Computational notebook: a nanobody against a bacterial SHOCT domain-containing protein

The target was a SHOCT domain-containing protein from Bacteria, 108 residues as modelled here and possibly only one domain of the full protein. Its sequence was: MPSQWETFVDTLIAGGKQIAKDELKILISLSKEDANDFIRSQGEKLERYLDLLAAGQITKEEFELLVKDLKDLTEMRALELQVAAKASAQRLVAGVTKLIIEGLLKLV

The binder was a nanobody, a single antibody domain that usually grips its target through three loops, CDR1, CDR2 and CDR3. The starting sequence was: DVQLQASGGGSVQAGGSLRLSCVASQNILSKYIMGWYRQVPGSQRERVALIDDDIKLYAGSVEGRFTISRDNAKNSIYLQMNNLKPEDSAVYYCRAMGKTSYWGQGTQVTVSS

Backbone model:
């Protein structure tokens, strides 16, 4: 059963928007299934923020601020992580930047 | 069904401090984004602060003066308001944001010059 954000994004794609939904879903899934507790927590927060935006429970402005803070916190904490978890943090930071900040947010 | 109870409002002179409290009826703080909003008569509610675990956001007008925090053991969030200004006068509401939103009843903050 698709998450609420997936249905929302499907509606945008049907309306002609070009959104890398599969890449975003992979980013979230990998983060939520990461061996590191911090990375899993960040993945869960990211999906929660997307779902809240899709449900209209937070505004676009609130969503943008939350995901930027999530990105910044992840980037800062990566400096202190073990190699595998650091790589996961870097992937998450890059994915949020490319797929959400430079992607989805321009289209909503 | 979640109930939120806000308290701690009152009257204070400019430059003073107040601490607002919001108690949830259920253990929900780890599952919801919690926040404080305020409303002056004739305006819409505006976001003051949000908290989600380690992530905190503040309105620009209160940054550096207000601090949001949580105490999971007491099922509560707080808003420490320092260096209060007359423009901070409002009814303050707490909010829990999940699949639906729950709002507390307001608590009045009045800042005199």
């Amino acid at each position: 059963m698709p998450s609420q954000w997936e249905t929302f994004v499907d509606t945008l794609i049907a309306g002609g928007k070009q959104i890398a939904k599969d890449e975003l879903k992979i980013l979230i899934s990998l983060s939520k299934e990461d061996a590191n507790d911090f990375i899993r927590s960040q993945g869960e927060k990211l999906e929660r923020y997307l779902d809240l935006l899709a449900a209209g429970q937070i505004t676009k402005e609130e969503f943008e601020l939350l995901v930027k803070d999530l990105k910044d916190l992840t980037e800062m904490r990566a400096l202190e992580l073990q190699v595998a978890a650091k790589a996961s943090a870097q992937r998450l930071v890059a994915g949020v930047t490319k797929l959400i900040i430079e992607g989805l947010l321009k289209l909503v | 069904d979640v109930q939120l109870q806000a308290s701690g409002g009152g009257s204070v002179q400019a430059g003073g401090s107040l601490r607002l409290s919001c108690v949830a009826s259920q253990n929900i703080l780890s599952k919801y984004i919690m926040g404080w909003y305020r409303q002056v008569p004739g305006s819409q509610r505006e976001r003051v602060a949000l908290i989600d675990d380690d992530i905190k956001l503040y309105a620009g007008s209160v940054e550096g003066r207000f601090t949001i925090s949580r105490d999971n053991a007491k099922n509560s969030i707080y808003l420490q308001m320092n260096n209060l200004k007359p423009e901070d006068s409002a009814v303050y509401y707490c909010r829990a944001m999940g699949k639906t939103s729950y709002w507390g009843q307001g608590t009045q903050v009045t800042v005199s010059s």

Residues in both chains are numbered sequentially, so the nanobody numbers do not follow an antibody numbering scheme. Structures and outcomes alike were computed: each effect is a model's judgement of the interface, and none has been tested by experiment.

The site on the target is mostly helical, with a short loop at Gln57 and Ile58. It combines a basic patch (Lys45, Arg48), acidic residues (Glu61, Glu62, Asp69) and greasy side chains (Leu52, Leu65, Leu66, Leu70, Leu73), with Tyr49 among them. In the starting model, the binder's CDR2 supplied Asp52, Asp53 and Asp54 near Lys45, Arg48 and Leu73, while its Ile55 and Leu57 met nonpolar target residues. Ile33 of CDR1 lay against Tyr49 and Leu52, Arg47 of the framework paired with Glu62, and Arg95 and Ser101 of CDR3 hydrogen-bonded to Gln57. This design was the first template.

Trial 1 made the mutation L57R in CDR2. The binder's Leu57 had rested against the target's Leu65 and Leu66. Predicted affinity fell sharply, and the template was kept. The model could not place Arg57 with confidence. A charged side chain probably suits this nonpolar pair badly.

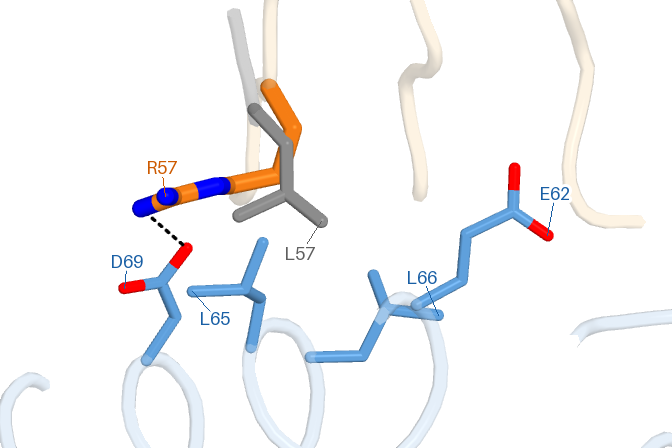
Close-up of L57R, with the binder's old side chain in gray, the new one in orange, and the target's Glu62, Leu65, Leu66 and Asp69 in blue. In every panel, a dashed line is a polar contact in that particular model; the discussion ignores those that don't recur across predictions.

Trial 2 made the mutation D52Q, also in CDR2. Asp52 had formed a salt bridge with the target's Arg48 and a hydrogen bond to Tyr49. The change was computed to be strongly unfavorable, so the template stood. Gln52 had no reliable modelled position. Glutamine is polar but uncharged, so it could not have kept the salt bridge, a likely part of the loss.

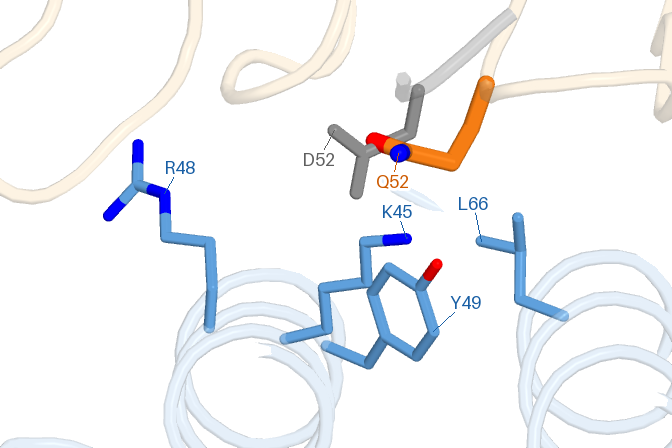
Close-up of D52Q beside the target's Lys45, Arg48, Tyr49 and Leu66.

Trial 3 turned to CDR3 with the mutation T100G. Thr100 had made only marginal contact with the target's Gln57. Predicted affinity was essentially unchanged, and the template was retained. Gly100 made no lasting contact with the target, which fits a side chain that had contributed little.

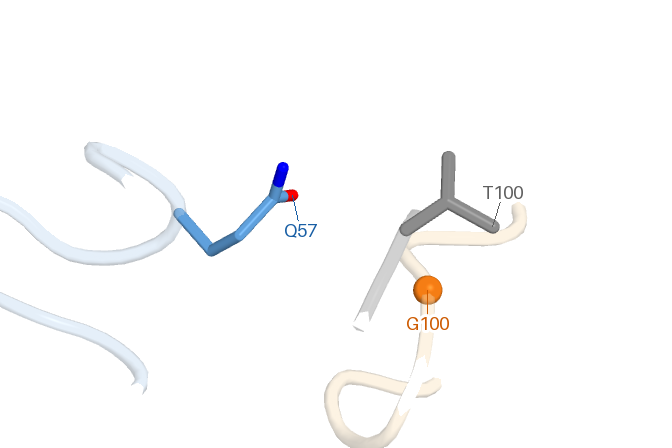
Close-up of T100G beside the target's Gln57.

Trial 4 returned to position 57 with the mutation L57I, replacing the leucine that touched the target's Leu65 and Leu66. The variant was a better predicted binder and became the new template. Ile57 kept both contacts, and the backbone of the neighbouring Lys56 gained a hydrogen bond to Asp69. Isoleucine is as nonpolar as leucine, so it plausibly suits the same surface; the added bond may have helped.

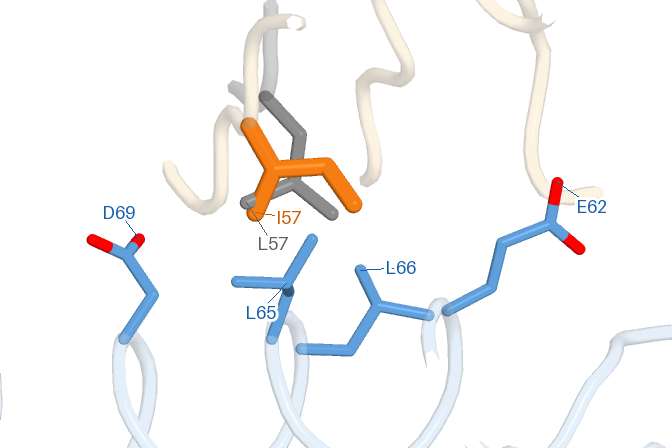
Close-up of L57I beside the target's Glu62, Leu65, Leu66 and Asp69.

Trial 5 made the mutation D53P. Asp53 had paired with the target's Lys45 through a salt bridge. The modelled interface deteriorated badly, and the template stayed. Pro53 held no steady contact, and neighbouring Asp54 and Ile55 both lost their contacts with Leu73. Proline has no charge to offer Lys45, which probably accounts for some of the drop.

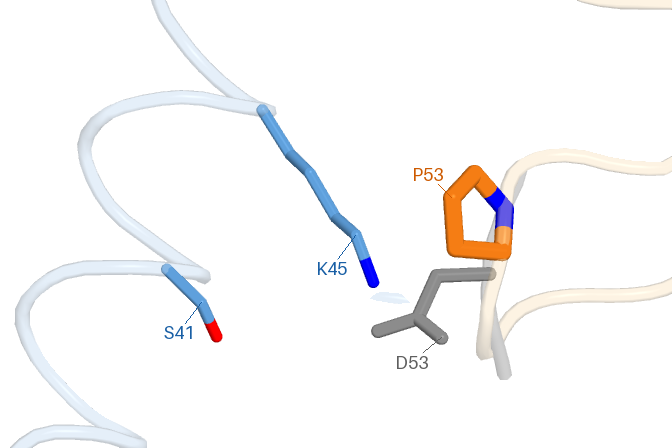
Close-up of D53P beside the target's Ser41 and Lys45.

Trial 6 combined I55P+T100I. In the template, Ile55 lay against the target's Lys45, Asp69, Leu70 and Leu73, while Thr100 only grazed Gln57. Together the mutations were predicted to destabilize the complex, and the template was unchanged. Pro55 retained only Asp69, Ile100 found no stable partner, and Arg47 lost its salt bridge with Glu61. The lost nonpolar contact at position 55 is a likely factor, though the pair was not separated here.

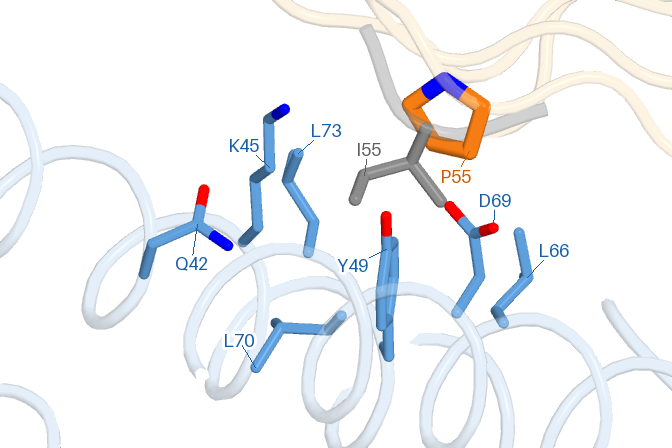
Close-up of I55P beside the target's Gln42, Lys45, Tyr49, Leu66, Asp69, Leu70 and Leu73.

Trial 7 made the mutation I55T alone, at the same isoleucine. It gave a poorer predicted binder, and the template remained in place. Thr55 hydrogen-bonded to Lys45 and Asp69 but no longer touched Leu70 or Leu73. Threonine is smaller and more polar, so the new bonds apparently did not repay the lost greasy contact.

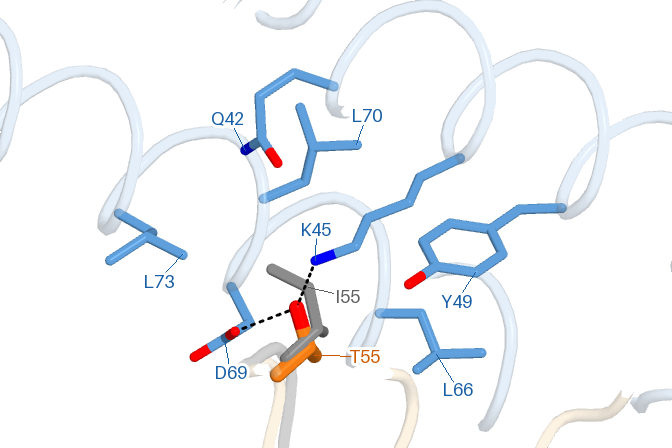
Close-up of I55T beside the target's Gln42, Lys45, Tyr49, Leu66, Asp69, Leu70 and Leu73.

Trial 8 paired that mutation with one in CDR3, as I55T+M97R. Met97 had sat at the edge of the interface, near the target's Leu52, Gln57 and Ile58. Predicted affinity dropped steeply, further than with I55T alone, and the template was not replaced. Arg97 gained a salt bridge with Glu62 and a hydrogen bond to the backbone of Gln57, yet Asp53 and Asp54 lost their salt bridges with Lys45. On this background M97R appears harmful, perhaps because the new pairing did not make up for those losses.

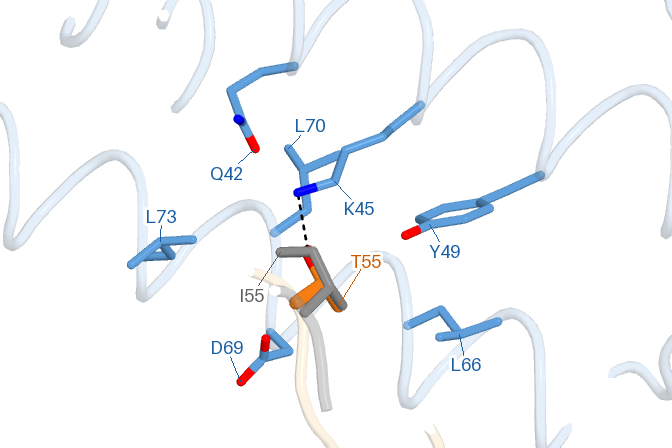
Close-up of I55T, from the variant I55T+M97R, beside the target's Gln42, Lys45, Tyr49, Leu66, Asp69, Leu70 and Leu73.

Trial 9 made the mutation K56R in CDR2. Lys56 had reached the target's Asp69 through a backbone hydrogen bond. The prediction barely moved, and the template was kept. Arg56 only skimmed Asp69, without the hydrogen bond. The positive charge was conserved, which may be why the swap was tolerated.

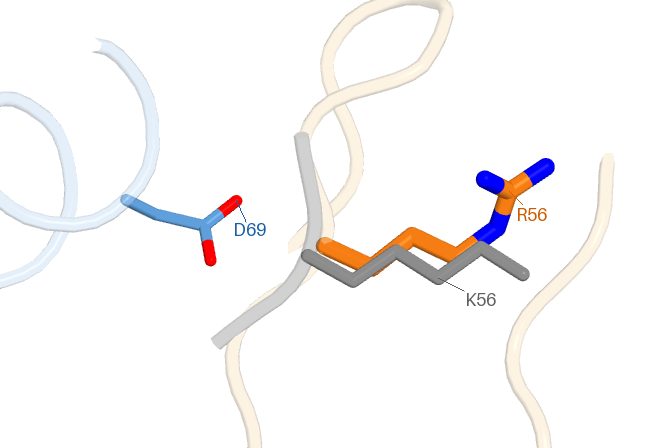
Close-up of K56R beside the target's Asp69.

Trial 10 combined L50Q+S101A. Leu50, in CDR2, had rested against the target's Glu62; Ser101, in CDR3, had hydrogen-bonded to Gln57 through both its backbone and its side chain. The pair was computed to be highly unfavorable, and the template held. Neither new residue could be placed confidently. Alanine cannot make a side-chain hydrogen bond, but the trial does not show which mutation did the damage.

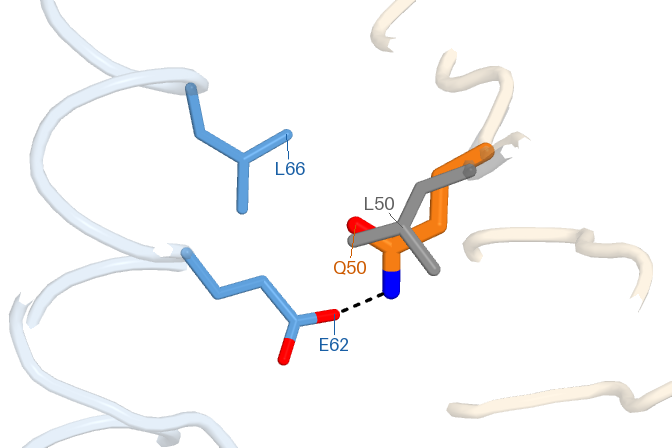
Close-up of L50Q, from the variant L50Q+S101A, beside the target's Glu62 and Leu66.

Trial 11 made the mutation G98S in CDR3, where Gly98 lay at the margin of the target's Leu52 and Gln57. The outcome was level with the template, which was retained. Ser98 had the same slight contacts, although Ile55 lost its contact with Leu73. So small a change at the margin would be expected to matter little.

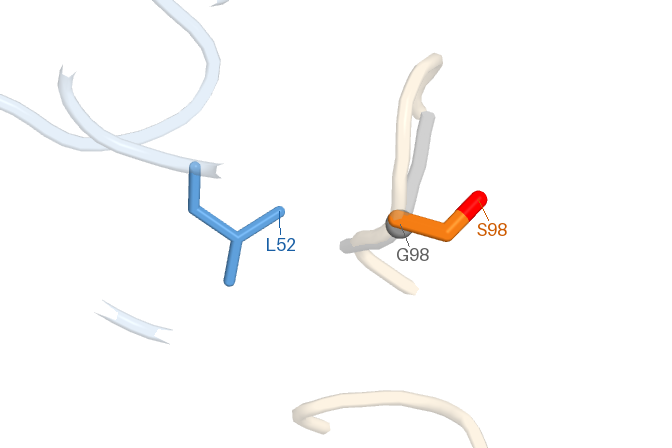
Close-up of G98S beside the target's Leu52.

Trial 12 made the mutation L50Y, at the leucine touching the target's Glu62. The complex was predicted to be strongly destabilized, and the template stayed. Tyr50 had no trustworthy placement. Tyrosine is bulkier than leucine and carries a polar hydroxyl, so it may simply not fit here.

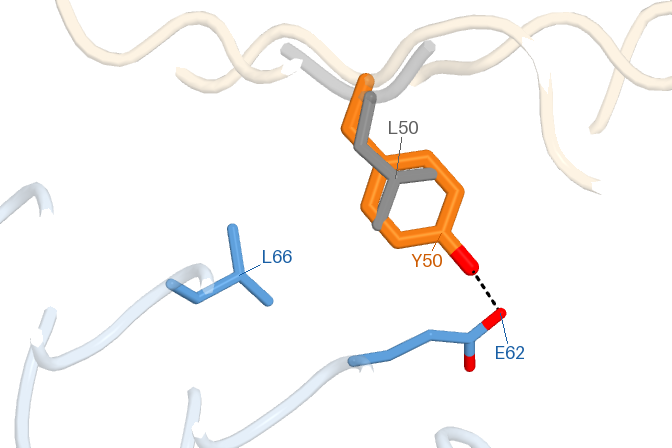
Close-up of L50Y beside the target's Glu62 and Leu66.

Trial 13 combined S30D+M97A. Ser30, in CDR1, had just reached the target's Arg48, and Met97 had lightly touched Leu52, Gln57 and Ile58. Predicted affinity rose, and the double mutant became the template. Asp30 still only brushed Arg48, and Ala97 kept a faint contact with Leu52. Arg95 gained a hydrogen bond to the side chain of Gln57, while Ser101 lost its backbone bond there. An acidic residue near Arg48 is reasonable chemistry, but the gain cannot be assigned to either mutation.

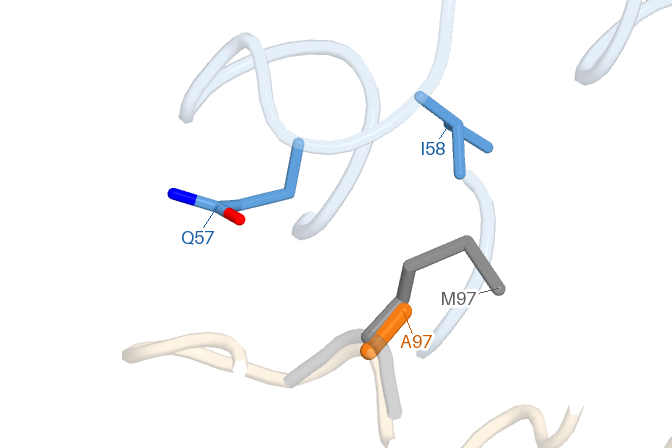
Close-up of M97A, from the variant S30D+M97A, beside the target's Gln57 and Ile58.

Trial 14 combined D54P+S101V. Asp54 had formed a salt bridge with the target's Lys45, and Ser101 a hydrogen bond to Gln57. The result was a poorer predicted binder, and the template did not change. Pro54 lay against Leu73 and Val101 against Gln57, but the salt bridges from both Asp54 and Asp53 to Lys45 were gone. Lost charge pairing may explain part of the decline; the two mutations were not tested apart.

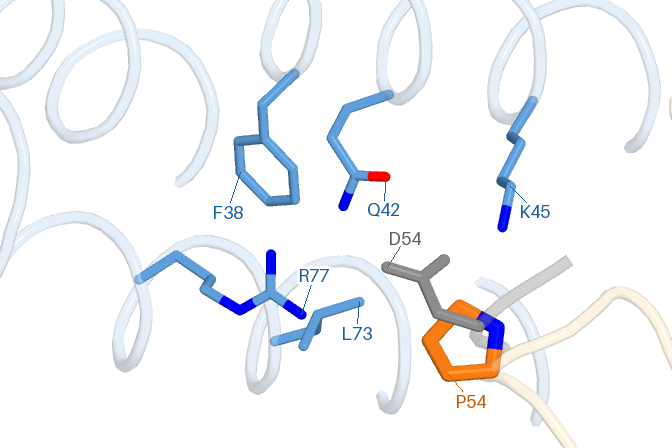
Close-up of D54P, from the variant D54P+S101V, beside the target's Phe38, Gln42, Lys45, Leu73 and Arg77.

Trial 15 made the mutation I33L in CDR1, at the isoleucine resting on the target's Tyr49 and Leu52. The modelled interface improved, and this variant became the template. Leu33 kept Leu52 and exchanged Tyr49 for Leu66, while the backbone of Asp30 gained a hydrogen bond to Arg48. Both residues are nonpolar and alike in size, so the contacts only partly explain the gain.

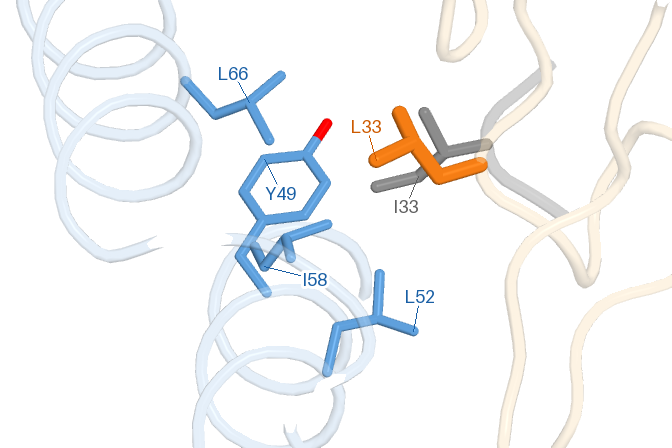
Close-up of I33L beside the target's Tyr49, Leu52, Ile58 and Leu66.

Trial 16 combined I55D+T100V. Ile55 had been in contact with the target's Lys45, Tyr49, Asp69 and Leu70, and Thr100 had made slight contact with Gln57. The combination was predicted to weaken binding, and the template was kept. Asp55 formed a salt bridge with Lys45 but sat close to the like-charged Asp69 and lost Leu70, while Val100 touched Gln57 no more firmly than before. Repulsion from Asp69 is a plausible contributor.

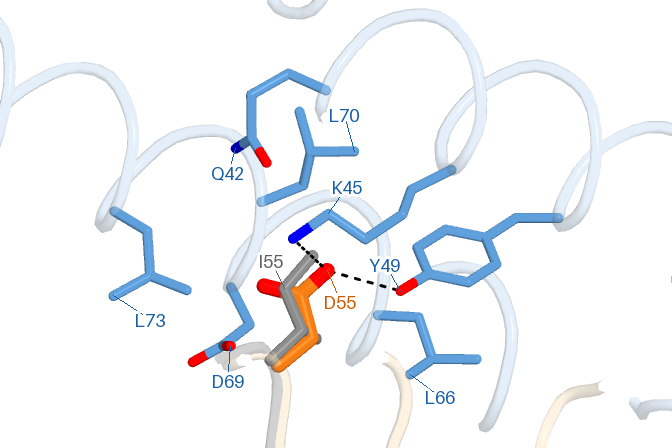
Close-up of I55D, from the variant I55D+T100V, beside the target's Gln42, Lys45, Tyr49, Leu66, Asp69, Leu70 and Leu73.

The best design was therefore the template from trial 15, which carries S30D+I33L+L57I+M97A relative to the start. It was a far better predicted binder than the starting design, with a confidently modelled interface. Its sequence was: DVQLQASGGGSVQAGGSLRLSCVASQNILDKYLMGWYRQVPGSQRERVALIDDDIKIYAGSVEGRFTISRDNAKNSIYLQMNNLKPEDSAVYYCRAAGKTSYWGQGTQVTVSS

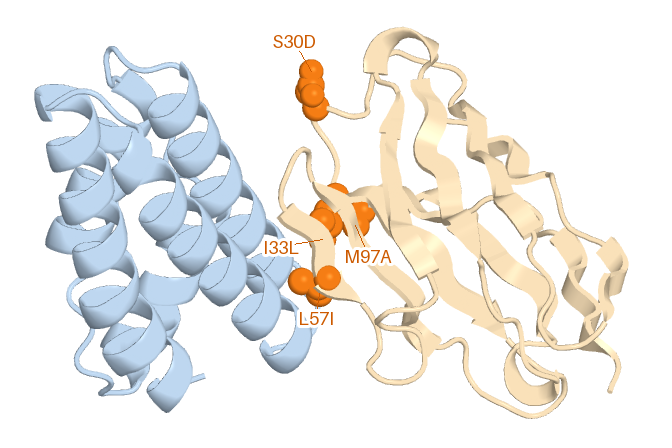
The whole final complex, with the target in pale blue, the binder in pale orange, and the side chains that differ from the start as orange spheres.

Taken together, the predictions favor a binder that answers each part of this target in kind. Facing Lys45 and Arg48, they favor acidic residues at 52 and 53: D52Q and D53P were both severe losses. Asp54 probably belongs with them, though it was tested only alongside a change at 101. Against the leucines, they favor nonpolar side chains: isoleucine over leucine at 57, leucine over isoleucine at 33, and isoleucine at 55, where threonine alone was worse and proline and aspartate were worse in combinations. Leu50 is best left alone, since tyrosine was clearly unfavorable there and glutamine failed alongside S101A. Near Gln57, Arg95 and Ser101 supply hydrogen bonds; Arg95 was never varied, and Ser101 only in pairs. Arg47, which faces Glu61 and Glu62, was also untested. Positions 56, 98 and 100 tolerated the single changes tried. At 97, arginine looked harmful beside I55T, while alanine arrived in a favorable pair. What to avoid is a charge against Leu65 and Leu66, the loss of acidic partners for Lys45 and Arg48, and the trading of greasy contact at 55 for polar bonds.